Tuning a nanobody against a Sphingomonas DUF4019 protein

The target was a DUF4019 domain-containing protein from an unclassified Sphingomonas, or possibly one domain of it: MRGWAMAKWAAMFGALALAGCSACEDVPLANKAIDRFHAALNAGQFDPIYAGSAKDMKETTPQPRLVALLAAVHRKLGTFRSGASVGWNDNINPAGHFITINYQAKYEHGPAAENFVYRIDDGHAVLAGYHVNADALILG

The starting binder was a nanobody of 115 residues: QVQLQESGGGLVQAGGSLRLSCAASGSTLSDNFRTWYRQAPGKQREWVATMYPDGPVSYASSVEGRFTLSRDNAKNTVYLQMNSLKPEDTAVYYCNLVPDGGQYWGQGTQVTVSS

Structure prediction before any mutation:
């Protein structure tokens, strides 16, 4: 999802798009949470990632399952080095306010496509879902 | 180079409180993940709480609401305040510092909670 009318407005007034757009606020919150996720991943801090996650994630994913996945990512892909959001979808529904980020990551041992779902709760992005695809996870 | 020293353990009755300290030398705590683990006899080491470099704290569900992790950057020290202690909290508590590329551990401090 892209091409909001606010982008056109932002080009005319620059600062206004940053101030007046709810996706403009949600995307930076999610990106900061993704940075924190990768920092914890690099430090081998997998339990804190799960403990800080939303009820949504905890209801569908047992802690040992997420911890094992994150440990495998860390072991097989090595250190996260850089990445960027390559798409996002902001959704408000009866279950809550969610932003989904499609993320292209570069790890020490290869690229990975990561998908993050964050619940936006009182100005905080709280992890609600995580999925990763990488050849290094399959081959090694 | 990095050295961690835990203190504050001891014997306490159920329902009581203790405050553990972890003082660091050779590294600045505020630049690192700061973590407490515990290990009861015959059990695997269990994660207790972590403070991210930028301040947010996560707790294990077994201790959330009873334990509080805090810091004093001027003293290069992190604290674990343990309230409403239970016999199940009996363990050796270890401070762990995770700078980039490595982990450092203290010697541990014994906490014993009697019923």
């Amino acid at each position: 999802m892209r091409g909001w009318a606010m982008a056109k407005w932002a080009a005319m007034f620059g600062a206004l798009a940053l101030a007046g757009c709810s996706a403009c606020e949600d995307v930076p919150l999610a990106n900061k949470a993704i940075d924190r996720f990768h920092a914890a991943l690099n430090a081998g801090q997998f339990d804190p990632i799960y403990a800080g996650s939303a009820k949504d994630m905890k209801e569908t994913t047992p802690q040992p399952r997420l911890v094992a996945l994150l440990a495998a990512v860390h072991r097989k892909l090595g250190t996260f080095r850089s990445g960027a959001s390559v798409g996002w979808n902001d959704n408000i529904n009866p279950a809550g306010h969610f932003i989904t980020i499609n993320y292209q990551a570069k790890y020490e041992h290869g690229p990975a496509a990561e998908n993050f779902v964050y619940r936006i709760d009182d100005g905080h992005a709280v992890l609600a879902g995580y999925h990763v695809n990488a050849d290094a996870l399959i081959l090694g | 180079q990095v050295q961690l020293q835990e203190s504050g353990g001891g014997l306490v009755q159920a329902g009581g409180s203790l405050r553990l300290s972890c003082a660091a030398s050779g590294s600045t705590l505020s630049d690192n993940f700061r973590t407490w683990y515990r290990q009861a006899p015959g059990k695997q080491r269990e994660w207790v709480a972590t403070m991210y470099p930028d301040g947010p704290v996560s707790y294990a569900s077994s201790v959330e609401g009873r334990f509080t992790l805090s810091r004093d950057n001027a003293k290069n020290t992190v604290y674990l305040q343990m309230n409403s202690l239970k016999p199940e909290d009996t363990a050796v508590y270890y401070c762990n510092l995770v700078p980039d590329g490595g982990q450092y551990w203290g010697q541990g401090t014994q906490v014993t909670v009697s019923s």

The site was a largely helical patch of the target. R36 lay at one end, followed by the small side chains of A39, A40 and A43, the loop residue Q45, and a stretch carrying D47, P48, A51 and G52. Residues are numbered sequentially along each chain, not by an antibody scheme. All structures and outcomes here were computed, and none was checked by experiment.

In the starting model, the binder's F33 covered target A39, A40, A43 and Q45, while its T35 and T50 formed hydrogen bonds to Q45. Binder Y52, D54 and P56 gathered around target R36, and binder W47 and S58 met the region around P48.

The model suggested that the first change, L29->A in CDR1, tightened binding. Neither side chain made a lasting contact with the target, so the contacts did not explain the gain. This variant became the current lead.

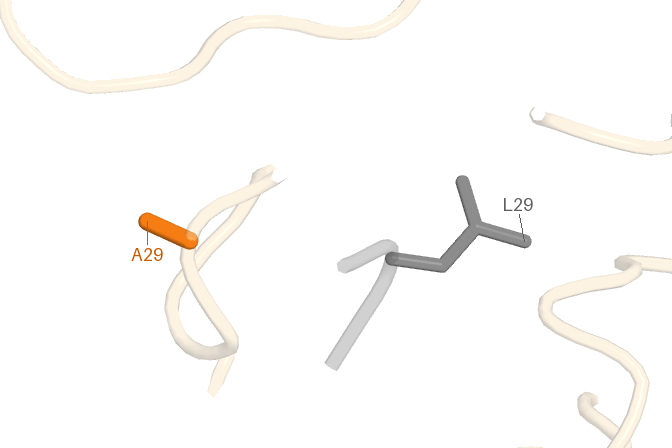
L29->A, with the old binder overlaid on the new pose and no target residue near enough to draw; close-ups show old side chains in gray, new ones in orange and target residues in blue. Each close-up shows one of several predicted models, with close polar atoms joined by dashes; the text counts only contacts that most of the models share.

With T50->L + D54->E in CDR2, the complex was predicted to be far less stable, and no reliable pose emerged. T50 had bonded to target Q45 and rested against P48, while D54 had formed a salt bridge with R36. Leucine cannot supply that hydrogen bond, and glutamate holds its charge farther out. Either could have been responsible.

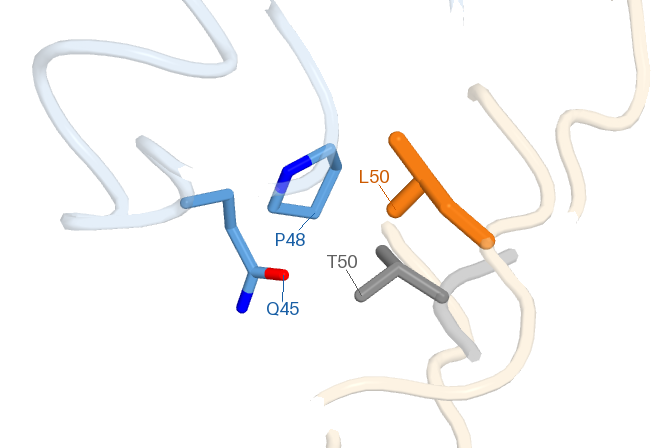
T50->L beside target Q45 and P48.

For F33->L + Y52->I, the predicted binding outlook was strongly negative. F33 had covered the target's alanine patch, and Y52 had lain against R36, A40 and P48. Replacing both rings with smaller aliphatic groups may have removed too much surface, but the model placed this variant too uncertainly to tell.

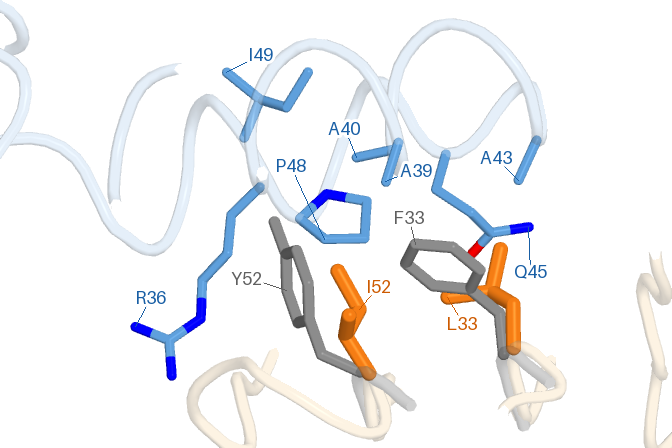
F33->L + Y52->I, overlaid on the earlier pose, near target R36, A39, A40, Q45 and P48.

Predicted binding with F33->L + V98->T improved. L33 retained only target A39 from the ring's former contacts, and T98 in CDR3 touched A43 as valine had. Binder D54 gained packing against R36, while Y52 lost P48. These contacts did not identify the helpful change, but leucine was evidently acceptable at 33, which cast suspicion on Y52->I in the previous variant. Both changes were carried into the current lead.

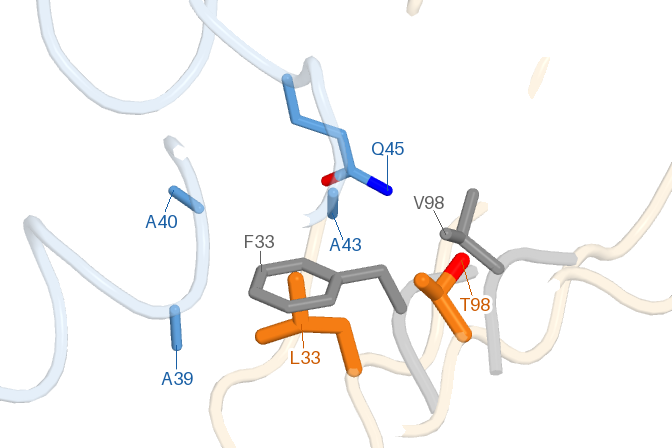
F33->L + V98->T with target A39, A40, A43 and Q45.

In the model, T50->N + S58->T loosened binding relative to the current lead. N50 still bonded to target Q45 but no longer rested on P48. S58 had touched P48 and bonded to its backbone, whereas T58 touched A51 instead. Binder Y37 gained a hydrogen bond to Q45, and L33 lost A39. Weaker engagement of the proline was a plausible cause, and the pair was dropped.

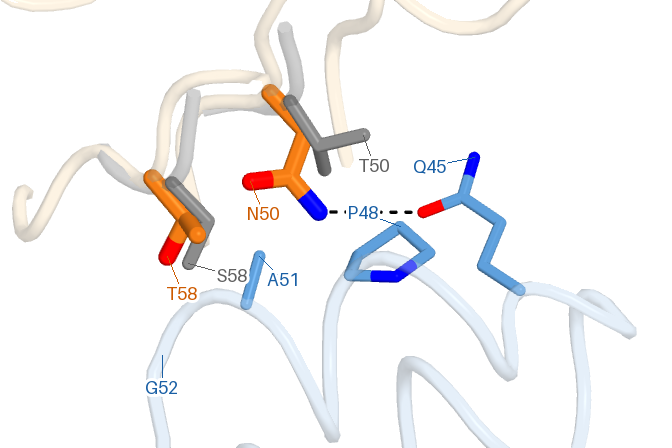
T50->N + S58->T among target Q45, P48, A51 and G52.

Once the binder acquired L33->N, the complex was expected to be much less stable, with no dependable pose. Leucine had sat against the methyl group of target A39. Asparagine is similar in size but polar, so this single change suggested that the position needed a nonpolar surface.

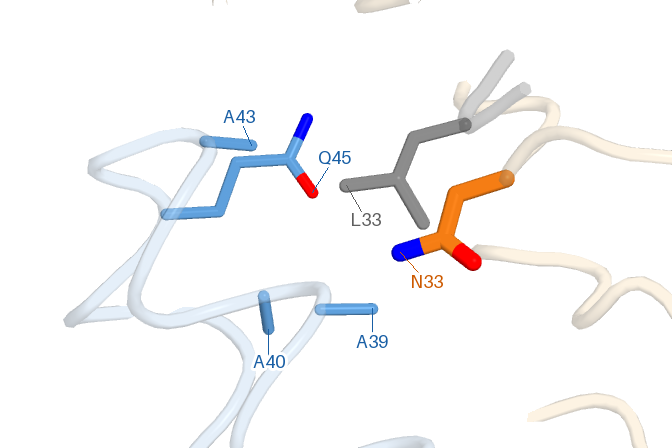
L33->N facing target A39, A40, A43 and Q45.

The computed outlook for L33->W + Q103->F was sharply unfavorable, and the binder could not be placed with confidence. Tryptophan may have been too large for leucine's place against target A39. In CDR3, Q103 had bonded to the backbone of target A43, which a phenylalanine side chain cannot do. The two effects could not be separated.

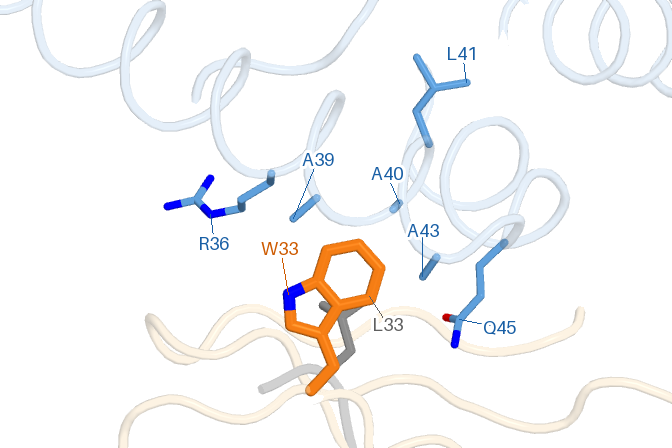
L33->W, overlaid on the earlier pose, near target R36, A39, A40, A43 and Q45.

Modeled binding with T35->S + D54->L worsened greatly, leaving no trustworthy pose. Serine kept a hydroxyl like the one with which T35 had bonded to target Q45, but lacked its methyl group. Leucine removed the charge that paired with target R36. The latter was the more drastic change chemically, although neither was tested alone.

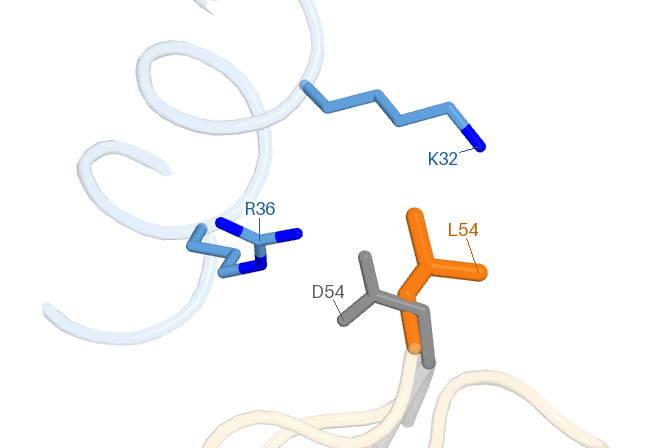
D54->L, overlaid on the earlier pose, beside target K32 and R36.

The prediction indicated that T50->S alone greatly loosened binding, and it offered no convincing pose. Threonine had both bonded to target Q45 and touched P48. Since serine retains the hydroxyl, the missing methyl group probably mattered, either for packing on the proline or for orienting the bond.

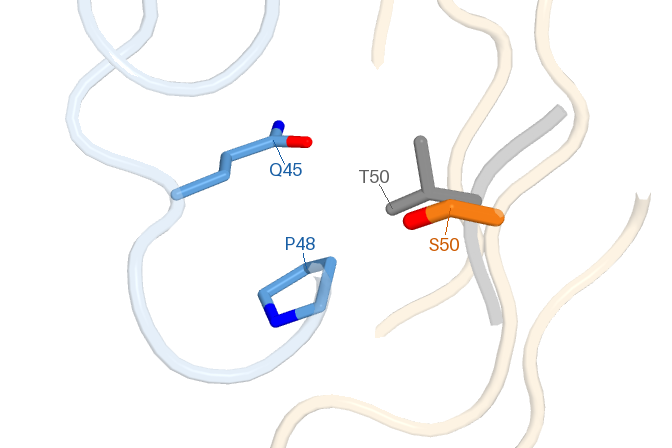
T50->S with target Q45 and P48.

Given T35->V + N96->H, the modeled complex became far less stable. Valine matched threonine's shape and touched target Q45, but could not form a hydrogen bond to it. H96 in CDR3 only grazed Q45, as asparagine had. Binder S58 lost both its bond and its packing at P48, while L33 gained A40 and Y37 bonded to Q45. The losses apparently outweighed these gains.

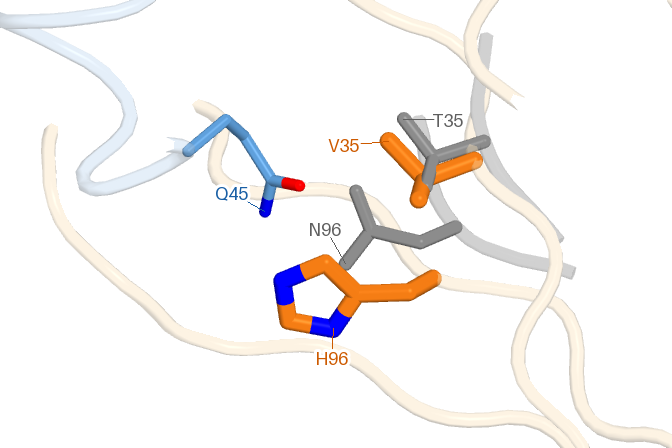
T35->V + N96->H around target Q45.

For S58->D + N96->T, the computed outlook was negative. D58 still touched target P48 but lost the backbone bond, as expected of a carboxylate with no hydrogen to donate. It also brought a charge to a largely nonpolar spot, which may have been costly. T96 remained at the fringe of target Q45, and binder Y52 lost A40.

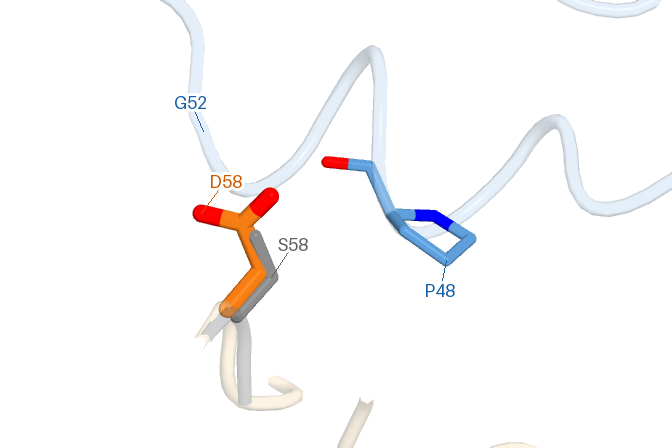
S58->D beside target P48 and G52.

Predicted binding with Y52->W fell steeply, and the pose became uncertain. Tyrosine had lain against target R36 and A40. Tryptophan is also aromatic, but it is broader and lacks the hydroxyl, so the position seemed to require more than simply a ring.

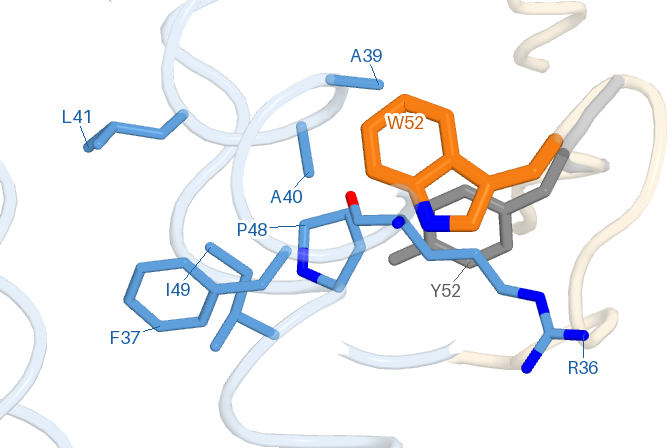
Y52->W, overlaid on the earlier pose, among target R36, F37, A40, P48 and I49.

According to the model, L33->E + Y52->K loosened binding severely, with no credible pose. Glutamate put a charge where leucine had met target A39, and lysine replaced the ring beside R36 and A40. Burying a charge against alanine and setting like charges together were both plausible penalties.

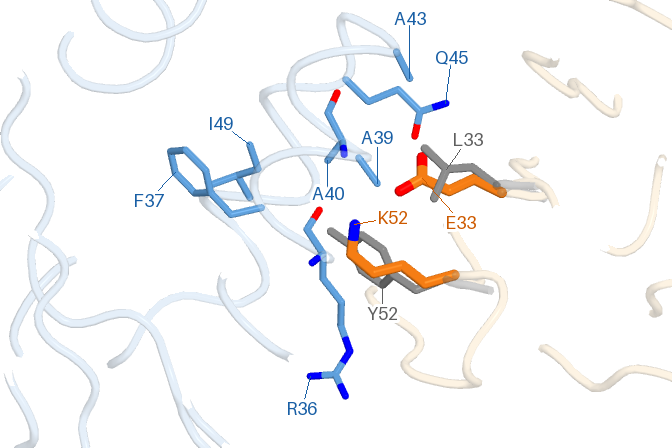
L33->E + Y52->K, overlaid on the earlier pose, near target R36, A39, A40 and Q45.

With N96->W, the complex was calculated to be less stable. Tryptophan pressed against target Q45, which asparagine had scarcely reached, but binder L33 lost its contact with A39. The added bulk may have disturbed the neighboring fit.

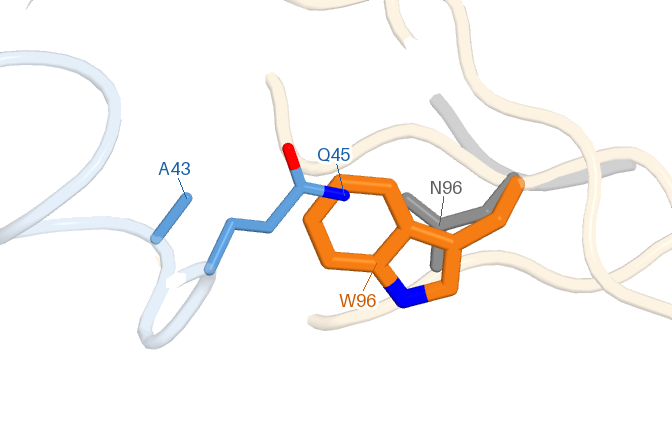
N96->W next to target A43 and Q45.

The modeled outlook for L33->V + Y52->W was strongly negative, and no pose could be trusted. Valine shortened the side chain that had reached target A39, and tryptophan again displaced the tyrosine at R36 and A40. Because Y52->W had caused a large loss alone, this variant said little about valine.

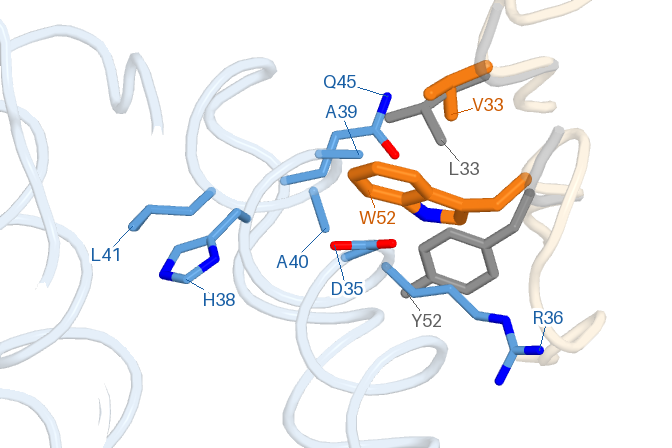
L33->V + Y52->W, overlaid on the earlier pose, near target R36, A39, A40 and Q45.

Computed binding with S58->I + G102->K improved. Isoleucine gave up serine's bond to the target backbone but spread across P48, A51 and G52, a surface suited to a hydrophobic side chain. That bond was therefore dispensable in this setting. Binder L33 added contacts with A40 and Q45, and N96 formed a hydrogen bond to Q45. Position 102 in CDR3 had no persistent target contact before or after, so I58 was the likelier contributor, though it was not isolated. Both changes were kept.

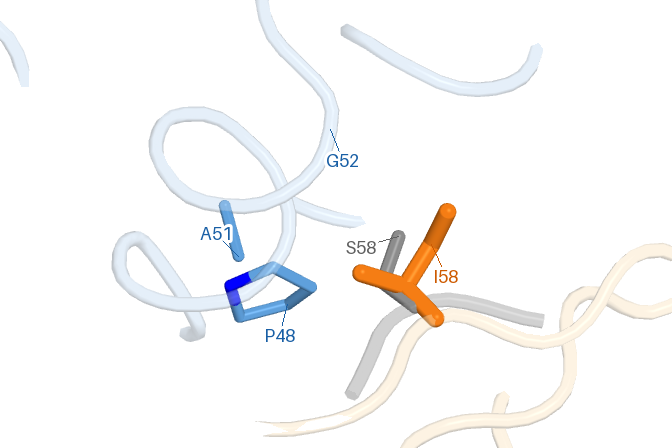
S58->I against target P48, A51 and G52.

This variant was the best overall, carrying L29->A + F33->L + S58->I + V98->T + G102->K. It had a confidently modeled interface and was predicted to bind far better than the starting nanobody.

Its sequence was: QVQLQESGGGLVQAGGSLRLSCAASGSTASDNLRTWYRQAPGKQREWVATMYPDGPVIYASSVEGRFTLSRDNAKNTVYLQMNSLKPEDTAVYYCNLTPDGKQYWGQGTQVTVSS

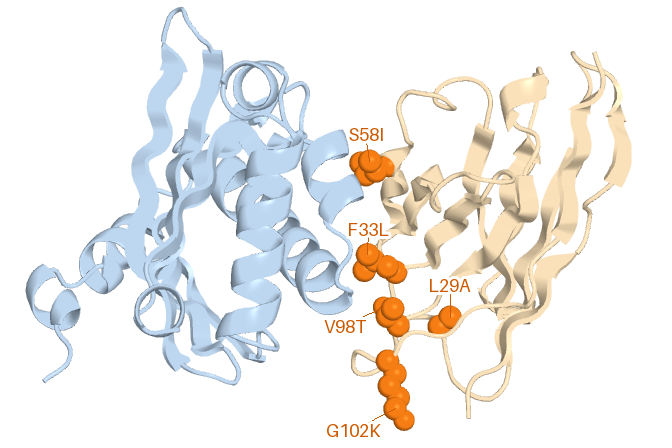
The whole final complex, with the target in pale blue, the binder in pale orange and the side chains that differ from the start as orange spheres.

Taken together, the predictions favored a binder that surrounded target Q45 with compact polar groups and covered the nearby nonpolar surfaces. Binder T35, T50 and N96 supplied hydrogen bonds to Q45, with T50 also resting on P48. Target R36 was best met by binder Y52 and P56 for packing and D54 for opposite charge. The target's A39 and A40 suited a medium-sized hydrophobic residue at binder position 33, while A43 took packing from T98 and a backbone bond from Q103. Around target P48 and A51, the favored partners were W47, which was never varied, and I58.

The clearest things to avoid, each predicted from a single change, were asparagine at binder position 33, serine at 50 and tryptophan at 52 or 96. Paired changes argued more tentatively against a charge at 33, 52 or 58 and against replacing T35, D54 or Q103.